# Substitutions in a minibinder against SixA

The target is the putative phosphohistidine phosphatase SixA from Calditerrivibrio nitroreducens.

Target sequence: MKVYFIRHAIAMEREEWKDDDLKRPLTKDGIKKFKSFFKKISRSLKKPDLLIASEAERSIATAKIIARIYDIDYKIDNRINPGADIMQYKLLLDEMADNNINSVAIVGHEPDLSNFISFYIAETALSLKLKKGAIVYVKDKVLYGLIQPDLI

Starting binder: NLSADSGRPVTDEIIMEMMRLLREEGEDAMYEYALEKAKEGVNARALLRAMNFLKWYVKAKEEAAQ

Predicted complex (target, then binder):
Amino acid sequence: MKVYFIRHAIAMEREEWKDDDLKRPLTKDGIKKFKSFFKKISRSLKKPDLLIASEAERSIATAKIIARIYDIDYKIDNRINPGADIMQYKLLLDEMADNNINSVAIVGHEPDLSNFISFYIAETALSLKLKKGAIVYVKDKVLYGLIQPDLI
Amino acid sequence: NLSADSGRPVTDEIIMEMMRLLREEGEDAMYEYALEKAKEGVNARALLRAMNFLKWYVKAKEEAAQ
């Protein structure tokens, strides 16, 4: 199964946001940068069978950009909410595999993504830097790429 | 007991119980549980990898919460 692990785009700083953290939005600059980045990547990175966001607005808004570029729908799953445990990510991916899903994109959060990717592909700590909007492409538990927005 | 990769796989239930024991009772409790699973025929090398990962992971989660 192919998995795209995607960190949500640039959001407002926590210190500047005075409401529920789940409602903390993307910045206008973050939306613009992610659109530009993902349009470039989408020419080579094929659309997934499923696109999944957390309940966090910053994840949903990032998923909406991806969904529009690929002309697909997205789903919300609370097992990838901020602070999610590695076993919640694993349960989600195992359900996809059990339902014969060939590819899934997950818009998640740090450090949860790095922790789960370390578990999923290596079963050991990995020193990963996932900038906001970064994509980790994994197929059959093999790392194919880490694509940082600032590098392209 | 120390053969490379022989025995039944480490299941999700085993990982969840090891993590619960590590968090609630400590490393020694998790280790004793893993030894029991190895005696029952679970792959001992896979259990060791899981224990080492979970010690790192639980510590990383606790530090991130502070």

All structures and effects on binding described here are computed, and none has been measured.

1. The binder mutant p.Asp12Tyr + p.Met16Tyr + p.Arg49Lys is much less likely to bind than the starting design, by the model. Originally, binder Asp12 and Arg49 form salt bridges with target Lys90 and Glu123, respectively, and Asp12 and Met16 both lie against target Met87. The mutant cannot be placed reliably. Two bulky rings may crowd Met87, but their effect cannot be separated from that of the lysine.

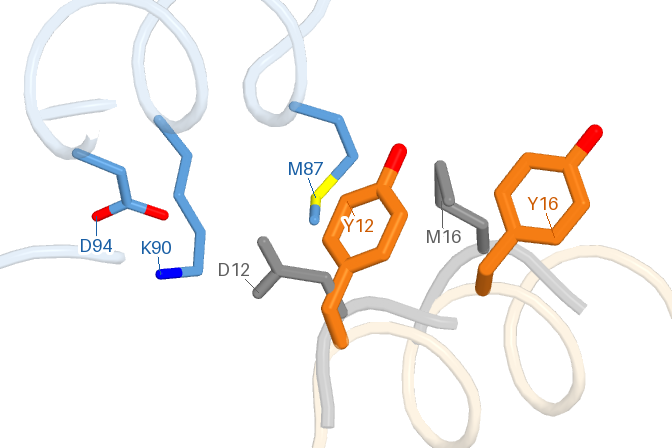
Binder p.Asp12Tyr + p.Met16Tyr near target Met87, Lys90 and Asp94, with old side chains gray, new ones orange and target residues blue. Only one of the repeated predictions is pictured each time, with dashes for its possible hydrogen bonds; only those that persist from model to model count as bonds in the text.

2. On its own, p.Asp12Asn is computed to be favorable and gives the best design so far. Binder Asp12 pairs with target Lys90 but also sits near the negative charge of target Asp94. Asparagine, similar in size but neutral, hydrogen-bonds to both and stays against target Met87. Relief of the repulsion probably outweighs the lost salt bridge.

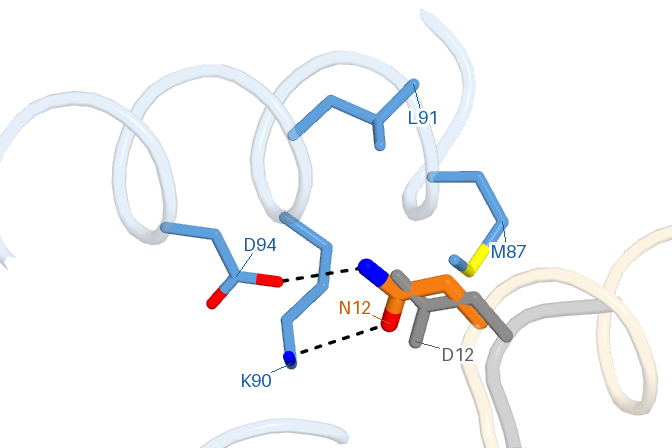
Binder p.Asp12Asn with target Met87, Lys90, Leu91 and Asp94.

3. With p.Lys61Glu, in helix 3, the design is expected to be a weaker binder, so Lys61 stays. The lysine hydrogen-bonds to the backbone of target Gly83, whereas glutamate cannot donate such a bond and only grazes target Asp85. Binder Tyr57 also loses its hydrogen bond to Asp85, and binder Met19 shifts from Asp85 to target Met87. An added acid may unsettle this already acidic edge.

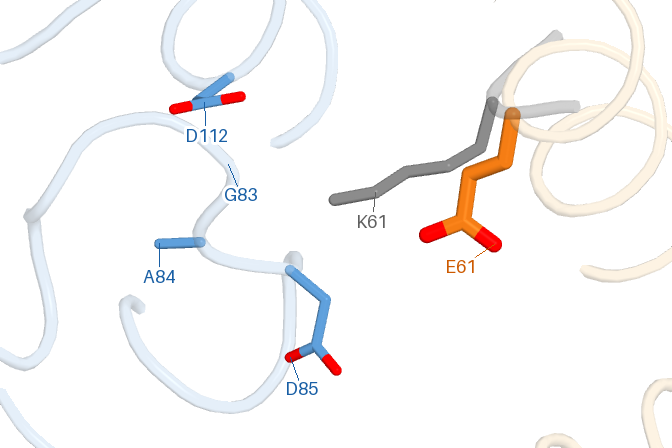
Binder p.Lys61Glu with target Gly83, Ala84, Asp85 and Asp112.

4. The combination p.Met19Lys + p.Phe53Met + p.Leu54Phe is computed to be strongly unfavorable. In the best design so far, binder Phe53 nestles among target Ile86, Ser118, Phe119, Glu123 and Thr124, while binder Met19 meets target Asp85 and binder Leu54 just reaches Ile86. The mutant has no dependable binding geometry. Loss of the ring at position 53 is a plausible cause, though it is not isolated.

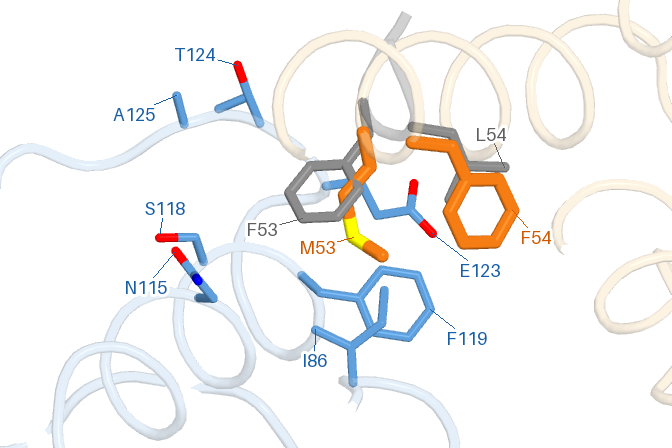
Binder p.Phe53Met + p.Leu54Phe, superimposed on the earlier pose, with target residues including Ile86, Phe119 and Glu123.

5. The single substitution p.Arg49His makes binding far less likely, by the model. Arg49, on binder helix 3, forms a salt bridge with Glu123 in a target loop, and with histidine no convincing complex emerges. Histidine is shorter and mostly uncharged, so it probably lacks both the reach and the charge that suit this glutamate.

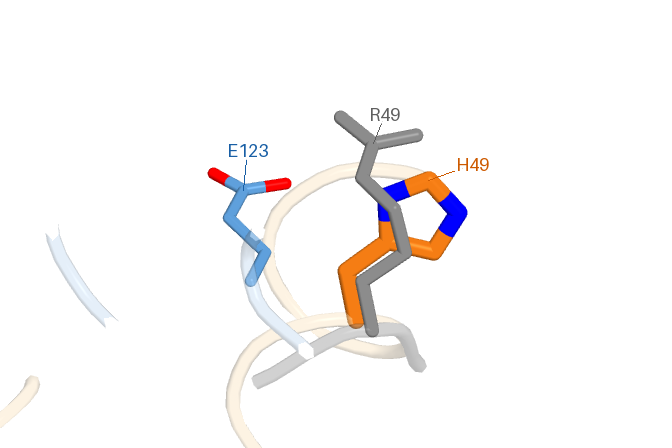
Binder p.Arg49His with target Glu123.

6. The mutant p.Ser3Arg + p.Ile15Arg + p.Ala60Gln is expected to be a stronger binder, and all three substitutions are carried forward. Binder Ile15, in helix 1, rests against target Met87 and Phe119. Arginine keeps both contacts, as its long aliphatic stem allows, and adds a salt bridge to target Glu123. Binder positions 3 and 60 make no consistent target contact before or after, so Arg15 is the likeliest contributor, although it is not tested alone.

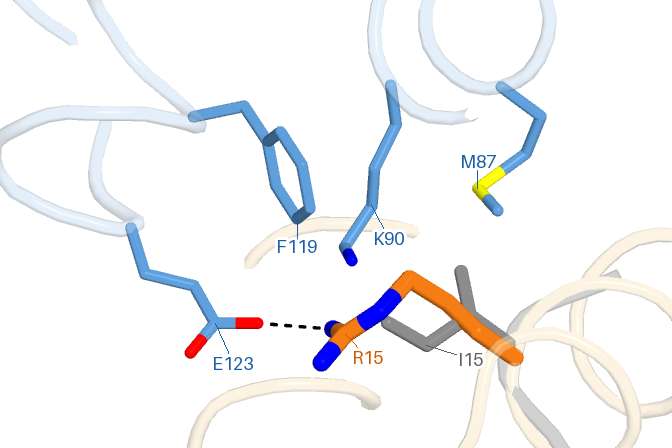
Binder p.Ile15Arg with target Met87, Lys90, Phe119 and Glu123.

7. Introducing p.Met16Val is computed to be highly unfavorable. Binder Met16 lies against target Met87, and the valine mutant finds no well-defined position on the target. Valine is hydrophobic too, but it may be too short to reach Met87, and its β-branching suits a helix less well.

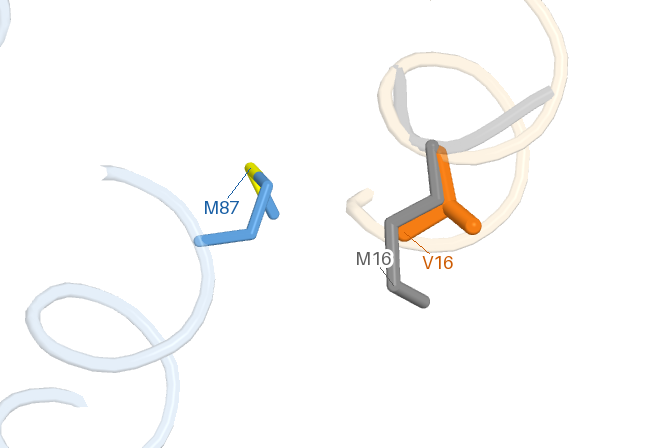
Binder p.Met16Val, overlaid on the earlier pose, with target Met87.

8. The model makes p.Tyr57Glu much less likely to bind. Binder Tyr57 sits against target Asp85, Ile86 and Asn115, and hydrogen-bonds to Asp85 and the backbone of Ile86. The mutant's placement is uncertain, but glutamate would remove the aromatic surface and bring a negative charge toward Asp85, either of which could explain the result.

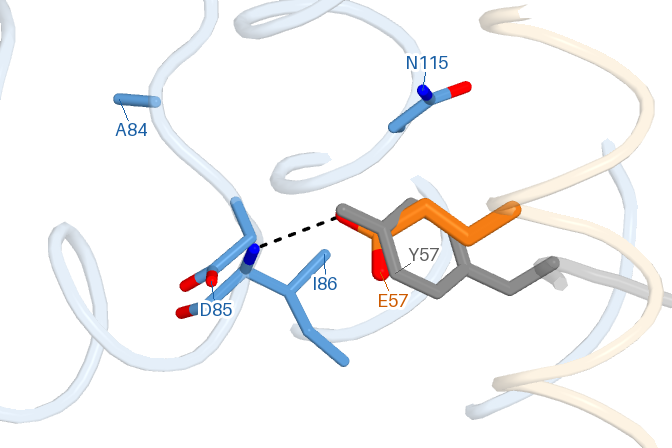
Binder p.Tyr57Glu with target Ala84, Asp85, Ile86 and Asn115.

9. With p.Arg23Lys + p.Ala50Leu + p.Gln60Asn, a much weaker binder is expected. The salt bridge from binder Arg23 to target Asp85 dwindles to a glancing contact with lysine. Binder Leu50 brushes target Phe119 where alanine brushed Glu123, and binder Asn60 gains a hydrogen bond to target Asn115. Meanwhile, binder Arg15 loses Phe119 and Glu123 and ends up near the positive charge of target Lys90, and binder Tyr57 loses its hydrogen bond to Asp85. One new bond apparently cannot offset this wider disturbance.

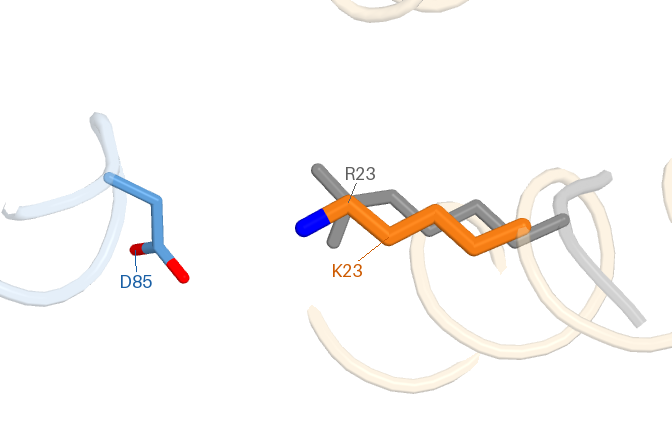
Binder p.Arg23Lys with target Asp85.

10. The pair p.Ala50Leu + p.Phe53Met is computed to be very unfavorable. Binder Ala50 only skims target Glu123, while Phe53, a helical turn away, fills the patch around target Ile86 and Phe119. No reliable complex is predicted for the mutant. Flexible methionine may replace a flat ring poorly, or leucine may crowd the site. Each has appeared in another unfavorable mutant, so either could be responsible.

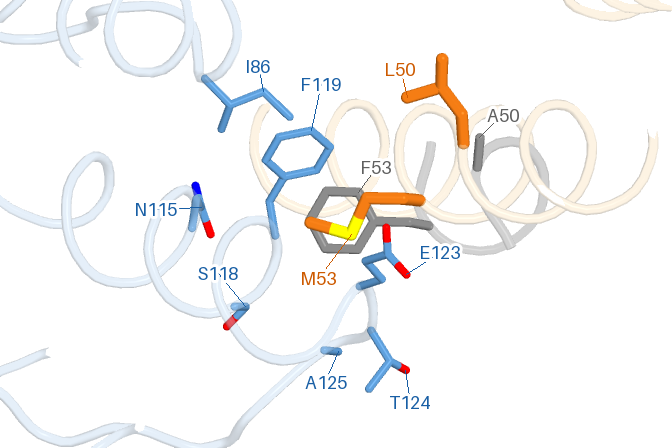
Binder p.Ala50Leu + p.Phe53Met with target residues including Ile86, Ser118, Phe119 and Glu123.

11. The mutant p.Phe53Ala + p.Tyr57Ser + p.Gln60Asp is far less likely to bind, by the model. Both binder rings that contact target Ile86 give way to small side chains, and binder position 60, previously without a steady partner, becomes acidic. The new contacts cannot be assigned with confidence, but the loss of so much packing surface is the simplest explanation.

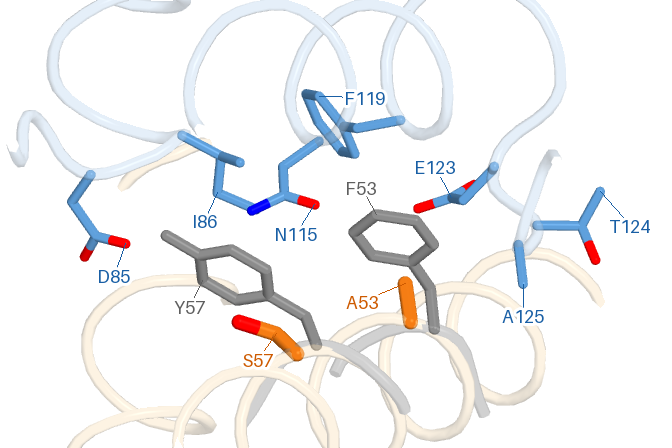
Binder p.Phe53Ala + p.Tyr57Ser, laid onto the earlier pose, with target residues including Asp85, Ile86, Asn115 and Phe119.

12. Together, p.Thr11Ser + p.Ile14Glu + p.Leu22Met are computed to be favorable, and this mutant becomes the best design so far. Binder position 11 is in a loop, and positions 14 and 22 are in helix 1. None engages the target consistently with either side chain, so the contacts do not explain the gain.

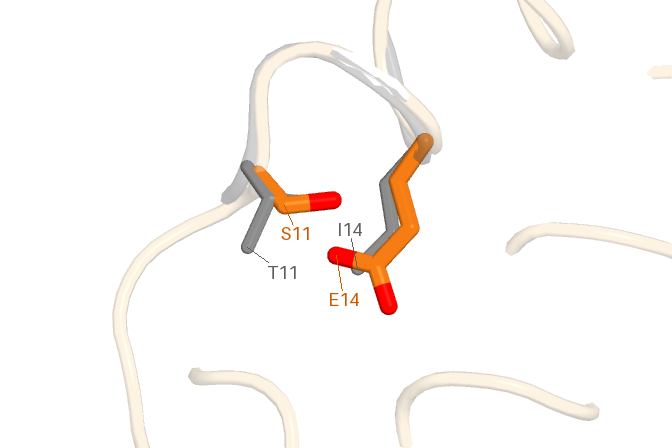
Binder p.Thr11Ser + p.Ile14Glu, with no target residue close enough to draw.

13. Combining p.Arg15Phe + p.Arg49His + p.Lys61Tyr is expected to give a far weaker binder. Beforehand, binder Arg15 contacts target Met87 and Phe119 and pairs with Glu123. Binder Arg49 now only grazes that glutamate, and binder Lys61 lightly touches target Gly83, Ala84 and Asp85. The mutant has no settled orientation, perhaps because Glu123 loses both neighboring arginines. Since p.Arg49His was very unfavorable alone, little can be concluded about the other two substitutions.

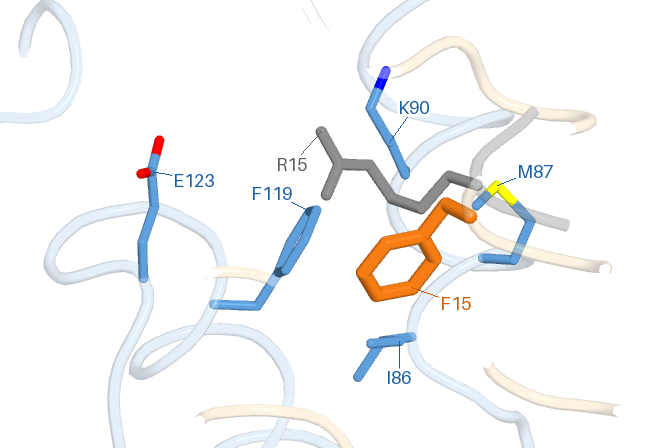
Binder p.Arg15Phe with target Ile86, Met87, Lys90, Phe119 and Glu123.

14. The double mutant p.Glu24Asp + p.Glu62Gln is more likely to bind, by the model, and both substitutions are kept. One shortens an acid in binder helix 1, and the other removes a charge from helix 3. Neither position has a lasting target contact before or after, so the interface offers no direct explanation.

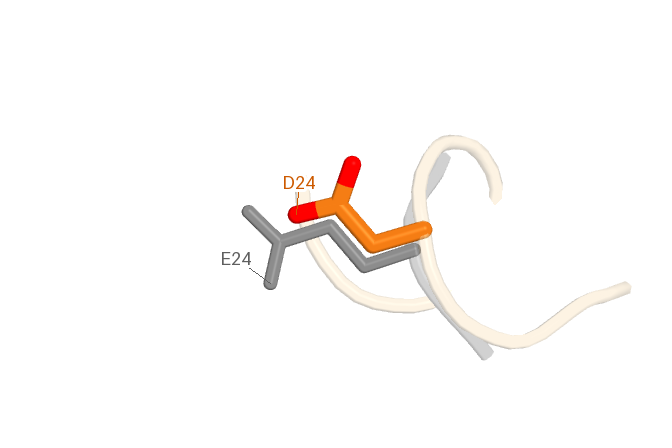
Binder p.Glu24Asp, with no target residue near enough to show.

15. The substitution p.Asn12Val is computed to be strongly unfavorable. Binder Asn12 hydrogen-bonds to target Lys90 and Asp94 and lies against Met87 and Leu91. The valine side chain cannot make those bonds and instead meets target Lys90, Phe119 and Lys141. Binder Arg15 trades its Met87 contact and Glu123 salt bridge for hydrogen bonds to the backbone of target Phe119 and Ala122. Binder Met16 picks up Lys90, and binder Met19 leaves target Asp85. This rearrangement suggests that the amide helps hold helix 1 in register.

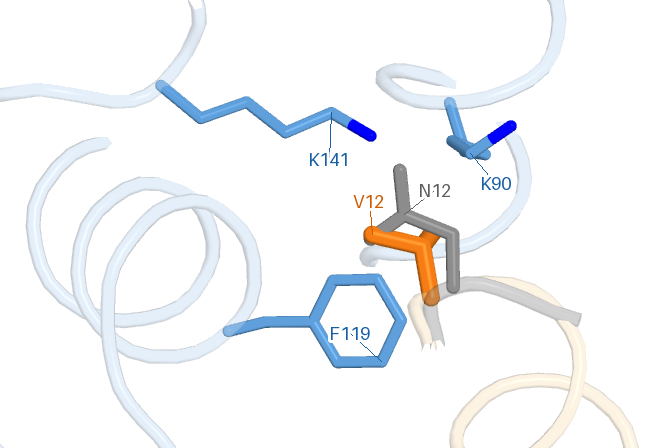
Binder p.Asn12Val, with the old binder laid onto the new pose, beside target Lys90, Phe119 and Lys141.

16. The mutant p.Asn12His + p.Arg49Ser + p.Tyr57Glu is expected to be a much weaker binder. It replaces the amide bonded to target Lys90 and Asp94, the arginine resting against target Glu123, and the ring covering target Asp85, Ile86 and Asn115. No trustworthy arrangement is predicted. Given its earlier effect alone, p.Tyr57Glu may be enough to account for this.

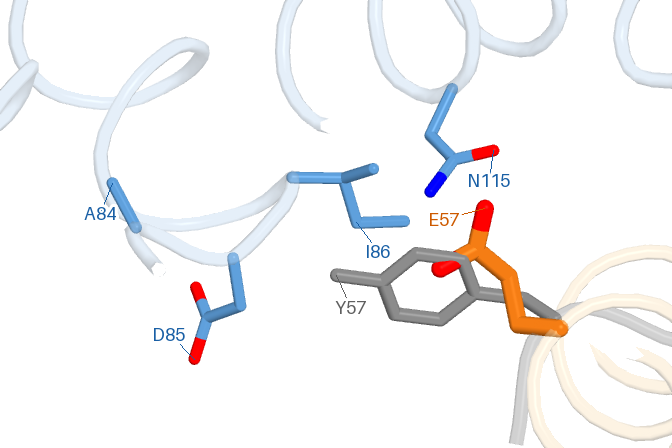
Binder p.Tyr57Glu, superimposed on the earlier pose, with target Ala84, Asp85, Ile86 and Asn115.

The best design overall is mutant 14, which is expected to be a much stronger binder than the start. It carries p.Ser3Arg + p.Thr11Ser + p.Asp12Asn + p.Ile14Glu + p.Ile15Arg + p.Leu22Met + p.Glu24Asp + p.Ala60Gln + p.Glu62Gln.

Final binder: NLRADSGRPVSNEERMEMMRLMRDEGEDAMYEYALEKAKEGVNARALLRAMNFLKWYVKQKQEAAQ

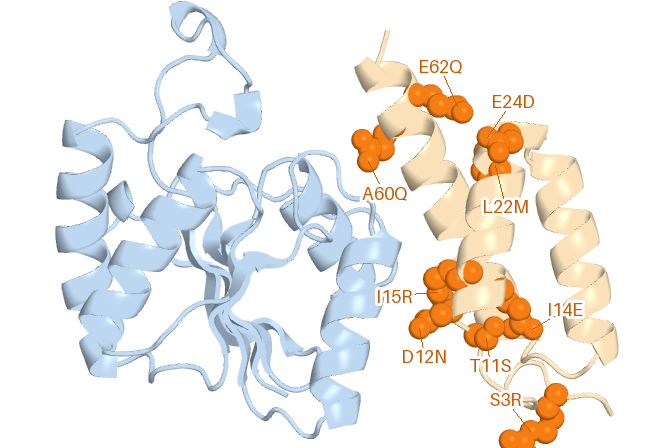
The whole final complex, with the target pale blue, the binder pale orange and side chains that differ from the start as orange spheres.

On binder helix 1, the predictions favor a neutral amide at position 12, able to hydrogen-bond to both target Lys90 and Asp94. They also favor long side chains around target Met87: methionine at 16 and, on less direct evidence, methionine at 19 and an arginine at 15 that also reaches target Phe119 and Glu123.

On helix 3, they favor aromatic Phe53 and Tyr57 against target Ile86 and its neighbors, and Arg49 beside target Glu123, although Phe53 is only ever changed in combination. In the final model, binder Trp56 contacts target Ala125 and binder Gln60 hydrogen-bonds to target Asn115, but their separate contributions are untested. The predictions argue against valine at binder positions 12 or 16, histidine at 49, loss of the rings at 53 and 57, and acidic side chains facing target Asp85 or Asp94.